Substitutions in a nanobody against a GmrSD C-terminal domain protein

Target, a GmrSD restriction endonucleases C-terminal domain-containing protein, or one domain of it: MVTDSSCAATSGTWVSPYDNLTVTSASSLDIDHIVPLAEAWDSGASAWTTAQRQAFANDVTRPQLLAVSASTNRSKGDKDPAEWLPPVTGYRCTYVRAWVQVKYYYNLSVDSAEKTALSNVLAGC

Starting nanobody: EVQLLESGGGEVQPGGSLRLSCAASGFMSSFKRISWYRQAPGKQREWVSTIKRRGGTLYAESVKGRFTISRDNAKNTLYLQMSSLRAEDTAVYYCAKPRDIDDYSGSHGVYQHYWGQGTLVTVKP

The site is largely helical and rich in acidic residues. Target Leu37, Ala38 and Trp41 form a nonpolar patch beside Glu39 and Asp42, while nearby loops supply Asp78, Lys79, Asp80, Glu83 and Asp111. The binder meets this surface with its three variable loops (CDR1, CDR2 and CDR3) and part of its framework. Residues are numbered sequentially along each chain, without an antibody numbering scheme. All structures and binding effects here are computed, not measured.

1. Binder Arg54, in CDR2, rests against target Glu83. What does R54S do?

Prediction: Predicted affinity increases, and this variant becomes the working design. Ser54 still lies against Glu83, while binder Lys52 now sits near the like-charged target Lys103. The arginine makes no salt bridge in the starting model, so a small side chain may supply the same contact with less bulk to accommodate.

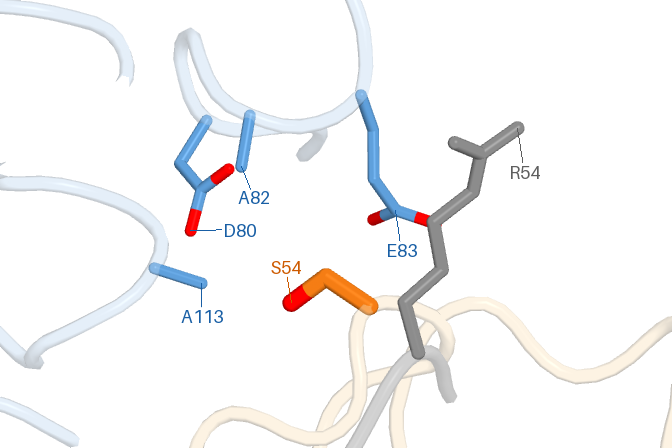
R54S with target Asp80, Ala82, Glu83 and Ala113; close-ups show the old side chain in gray, the new one in orange and target residues in blue. Only one of the repeated predictions is pictured each time, with dashes for its possible hydrogen bonds; the text goes by what most predictions agree on, which may be fewer bonds.

2. In CDR3, binder Tyr111 lies on target Ala38 and Trp41. How does Y111L compare?

Prediction: The modelled interface improves, and the substitution is kept. Leu111 touches the same residues, and binder Pro98 gains contact with target Ala38. Leucine probably fits this nonpolar patch more comfortably than the larger, hydroxyl-bearing ring.

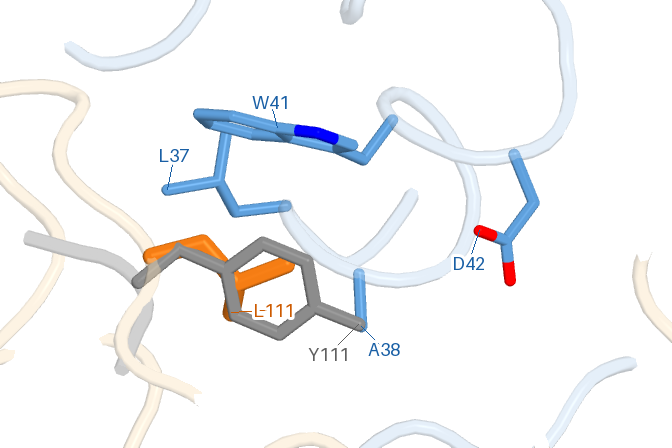
Y111L with target Leu37, Ala38, Trp41 and Asp42.

3. Binder Pro98, at the start of CDR3, now contacts target Ala38. What follows from P98L?

Prediction: The variant ranks lower, so proline stays. Leu98 only grazes target Ala38 and Asp78, and binder Arg33 loses its packing against target Glu39. New hydrogen bonds from binder Asp103 and Ser105 do not compensate. Proline's rigidity may help set the loop's shape.

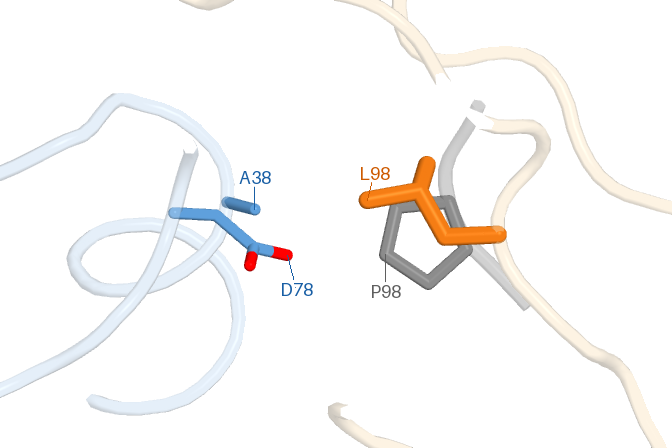
P98L with target Ala38 and Asp78.

4. Binder Asp102, in CDR3, leans on target Arg74 and lies near the negative charge of target Asp30. Does D102Y change the ranking?

Prediction: It ranks about the same and is not kept. Tyr102 retains the Arg74 contact without the charge repulsion. Among other shifts, binder Ile101 gains a backbone hydrogen bond to target Asp78, while binder Pro98 leaves target Ala38. Gains and losses may cancel.

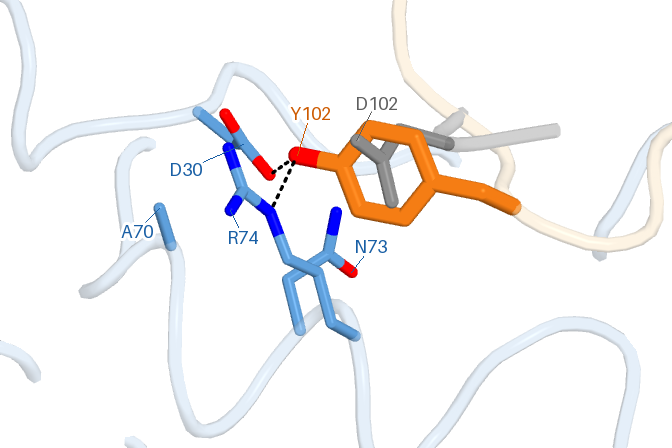
D102Y with target Asp30, Ala70, Asn73 and Arg74.

5. Binder Arg33, in CDR1, forms salt bridges with target Glu39, Asp42 and Asp78, hydrogen-bonds to the Asp78 backbone and contacts Ala38. What is the effect of R33Y?

Prediction: The variant is far less likely to bind, by the model, and is dropped. It cannot be placed reliably on the target, so its contacts are unknown. The likely cause is that neutral tyrosine cannot balance this cluster of carboxylates.

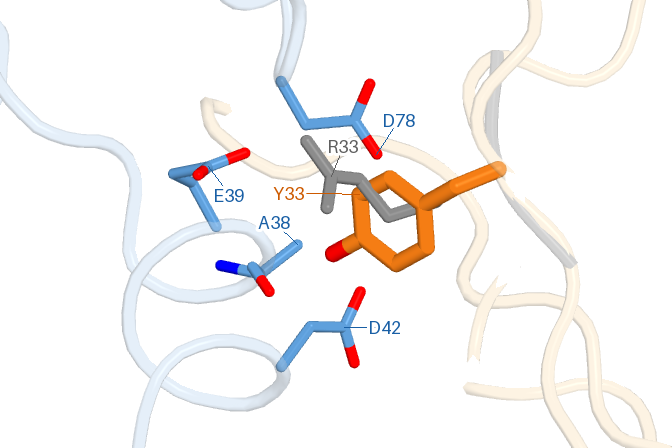
R33Y, with the variant overlaid on the earlier design's pose, beside target Ala38, Glu39, Asp42 and Asp78.

6. Binder Gly109, in CDR3, skims target Leu37, Trp41, Arg53, Gln54 and Ala57. How does G109E fare?

Prediction: The substitution is computed to be unfavorable, and glycine remains. Glu109 finds no stable partner, not even target Arg53. Binder Lys32 and Pro98 lose contact with target Lys79 and Ala38, respectively, though binder Leu58 reaches target Ser109. Glycine may allow a close approach or a turn that glutamate prevents.

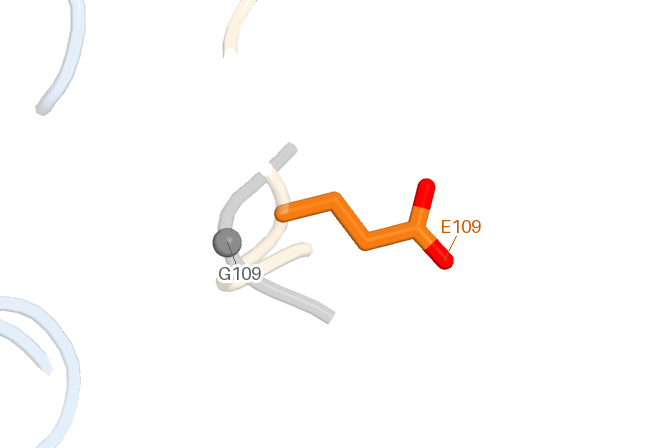
G109E, with the old binder overlaid on the new pose.

7. In the working design, binder Ser54 lightly touches target Asp80, Ala82, Glu83 and Ala113. What happens with S54N?

Prediction: Predicted affinity decreases sharply, and serine is retained. Asn54 presses against Glu83, and binder Lys52 moves away from target Lys103. The amide may crowd this spot, but the contacts do not explain so large a loss.

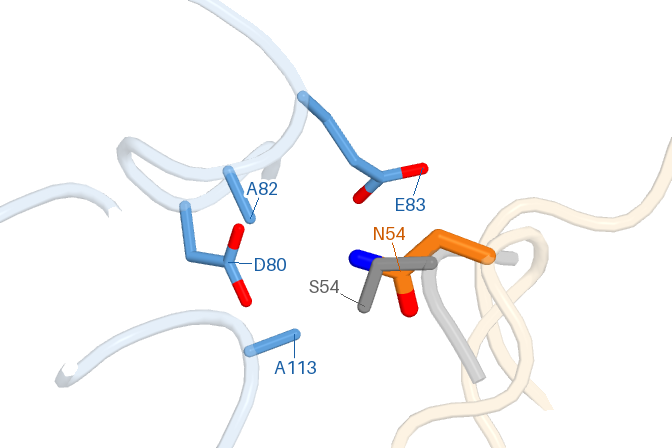
S54N with target Asp80, Ala82, Glu83 and Ala113.

8. Binder Leu58, in CDR2, sits against target Asp42 and Asp111. Where does L58S rank?

Prediction: It ranks lower and is set aside. Ser58 makes only slight contact with Asp42. Although these neighbors are charged, the position seems to need leucine's reach and packing surface more than a polar group.

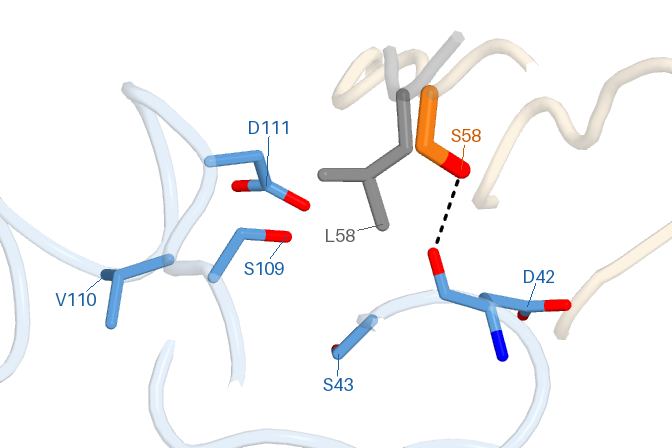
L58S with target Asp42, Ser43, Ser109, Val110 and Asp111.

9. Binder Ser54 still brushes target Asp80, Ala82, Glu83 and Ala113. What does the longer amide of S54Q bring?

Prediction: The modelled interface deteriorates, so serine stays again. Gln54 settles against Ala82 and Glu83, but binder Lys32 and Pro98 lose their packing on the target. Serine outranks arginine, asparagine and glutamine, suggesting a preference for a small residue. Size alone, however, cannot explain why asparagine costs more than glutamine.

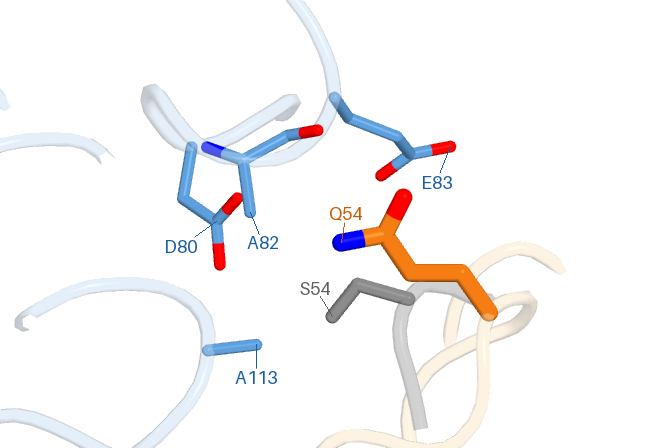
S54Q with target Asp80, Ala82, Glu83 and Ala113.

10. Binder Thr57, in CDR2, has only marginal contact with target Asp111. Does T57F matter?

Prediction: The substitution is computed to be favorable and joins the working design. Phe57 is just as marginal against Asp111, so direct contacts do not account for the gain. An effect on the binder's own loop is possible.

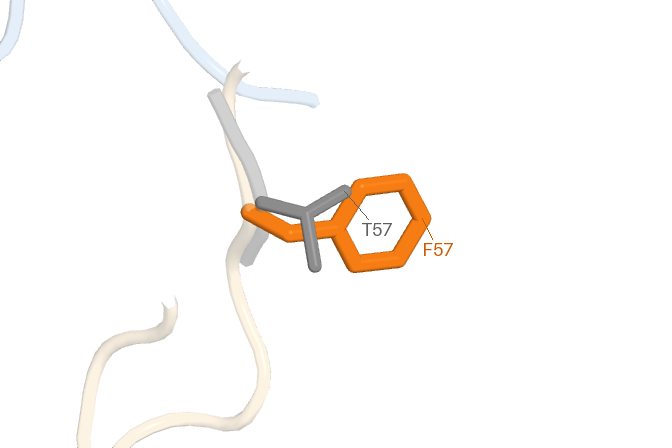
T57F on the binder, with no target residue near enough to draw.

11. Binder Arg53, in CDR2, forms a salt bridge with target Glu83 but also lies near the positive target Lys79. What comes of R53L?

Prediction: Predicted affinity is essentially unchanged, and the working design keeps arginine. The Leu53 backbone hydrogen-bonds to Glu83, as does binder Ser54. These bonds and the relief of repulsion plausibly offset the lost salt bridge.

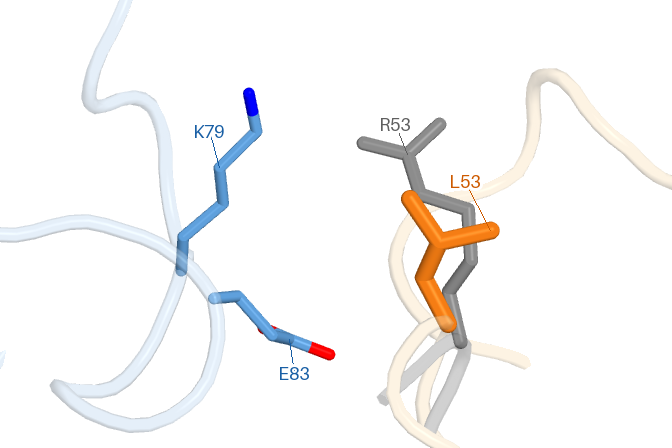
R53L with target Lys79 and Glu83.

12. Binder Pro98 rests on target Ala38, close to the acidic cluster. How does a positive charge, P98R, fare there?

Prediction: The variant ranks far lower and is discarded. Arg98 keeps the Ala38 contact and adds a salt bridge to target Asp42, while binder Lys32 parts from target Lys79. Since leucine also ranks below proline, backbone shape or limited room probably matters more here than an extra charge pair.

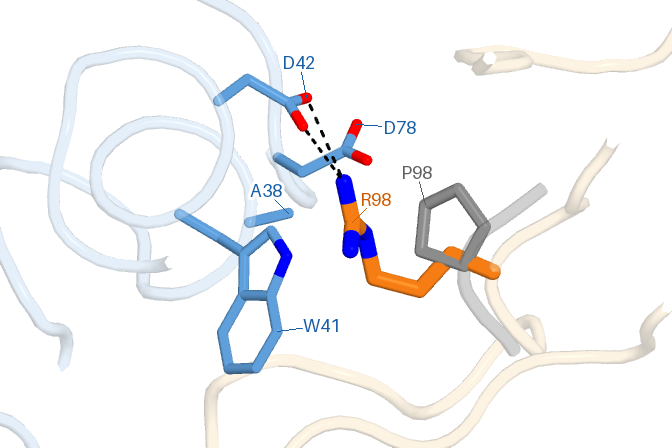
P98R with target Ala38, Trp41, Asp42 and Asp78.

13. Binder Asp103, in CDR3, packs against and hydrogen-bonds to target His33, near the like-charged target Asp32. What does D103L do?

Prediction: The variant is about as likely to bind, by the model, and is not carried forward. Leu103 contacts target Asp78 instead, and the backbone of binder His108 hydrogen-bonds to target Gln54. This stretch of loop appears able to trade one set of contacts for another.

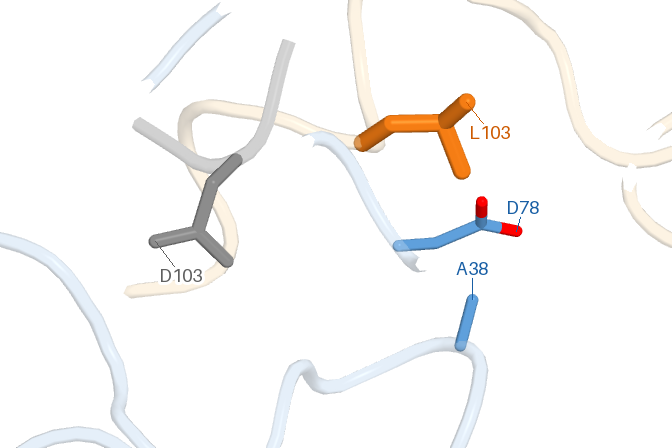
D103L, with the old binder overlaid on the new pose, beside target Ala38 and Asp78.

14. Binder Arg33 bridges target Glu39, Asp42 and Asp78. How does R33K compare?

Prediction: The ranking is about level, and arginine stays. Lys33 keeps the salt bridge to Asp42 and hydrogen-bonds to the backbone of target Ala38. Set beside the tyrosine variant, this suggests that a flexible, positive side chain matters more than arginine's exact network.

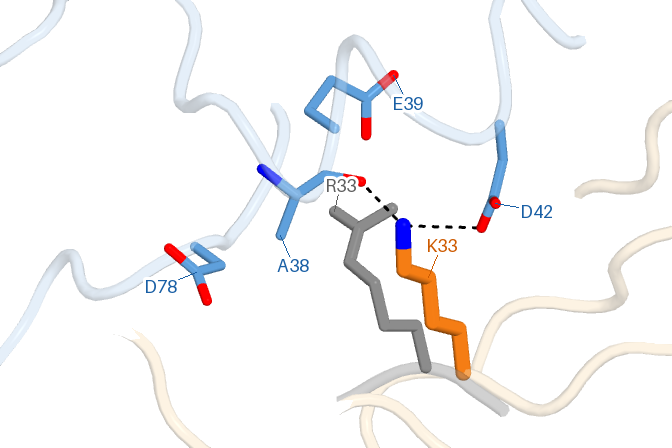
R33K with target Ala38, Glu39, Asp42 and Asp78.

15. Binder Asp102 now grazes target Arg74, while binder Leu111 covers target Leu37, Ala38 and Trp41. What happens when D102Y and L111A are combined?

Prediction: The modelled interface deteriorates greatly, and neither substitution is kept. Neither Tyr102 nor Ala111 holds a consistent contact with the target. D102Y alone is neutral in variant 4, on an earlier working design, so the loss of leucine's nonpolar packing is the likelier cause.

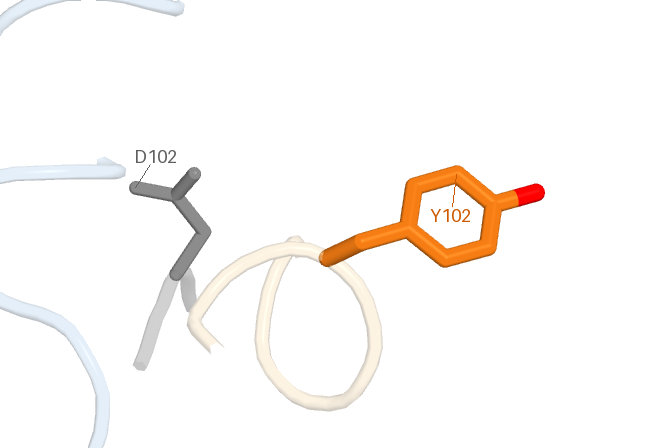
D102Y, with the old binder overlaid on the new pose.

16. In CDR2, binder Thr50 touches and hydrogen-bonds to target Asp42, and binder Arg53 pairs with target Glu83 near target Lys79. What results from T50N together with R53N?

Prediction: Predicted affinity increases, and both substitutions are kept. Asn50 lies against Asp42 without the hydrogen bond, and Asn53 scarcely reaches Glu83. Binder Ser35 and Trp47 now hydrogen-bond to Asp42, and the backbone of binder Ser54 to Glu83. These bonds and reduced repulsion from Lys79 may explain the gain, but neither substitution can be credited alone.

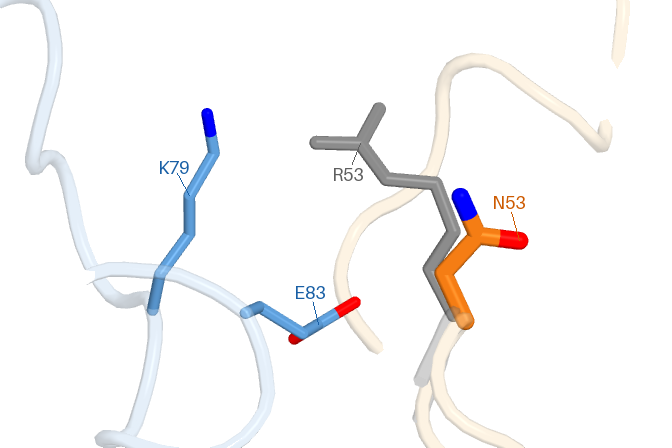
R53N with target Lys79 and Glu83.

Variant 16 is the best design overall. It carries T50N, R53N, R54S, T57F and Y111L, ranks far higher than the start and has a confidently predicted interface.

Its sequence is: EVQLLESGGGEVQPGGSLRLSCAASGFMSSFKRISWYRQAPGKQREWVSNIKNSGGFLYAESVKGRFTISRDNAKNTLYLQMSSLRAEDTAVYYCAKPRDIDDYSGSHGVLQHYWGQGTLVTVKP

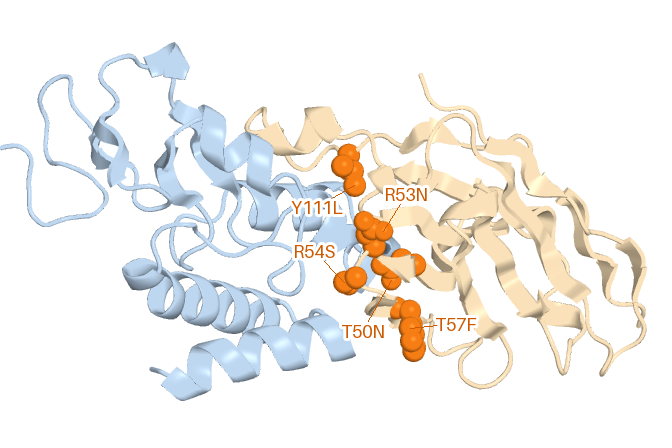
The whole final complex, with the target in pale blue, the binder in pale orange and side chains that differ from the start as orange spheres.

The predictions favor a binder that brings positive charge to this target's acidic residues and nonpolar packing to the patch beside them. Binder position 33 suits arginine or lysine, facing target Glu39, Asp42 and Asp78. Binder Lys52 forms modelled salt bridges with target Glu39, Asp80, Asp111 and Glu114, although no variant tests it. Leucine is favored at binder position 111, on target Ala38 and Trp41, and at position 58, beside target Asp111. Elsewhere in the binder, the predictions prefer Ser54, Pro98, Gly109, Phe57 and the pair Asn50 and Asn53, while positions 102 and 103 tolerate the single substitutions tried. They disfavor tyrosine at 33, a short side chain at 58 and probably at 111, and larger residues at 54, 98 or 109, even where a new salt bridge forms.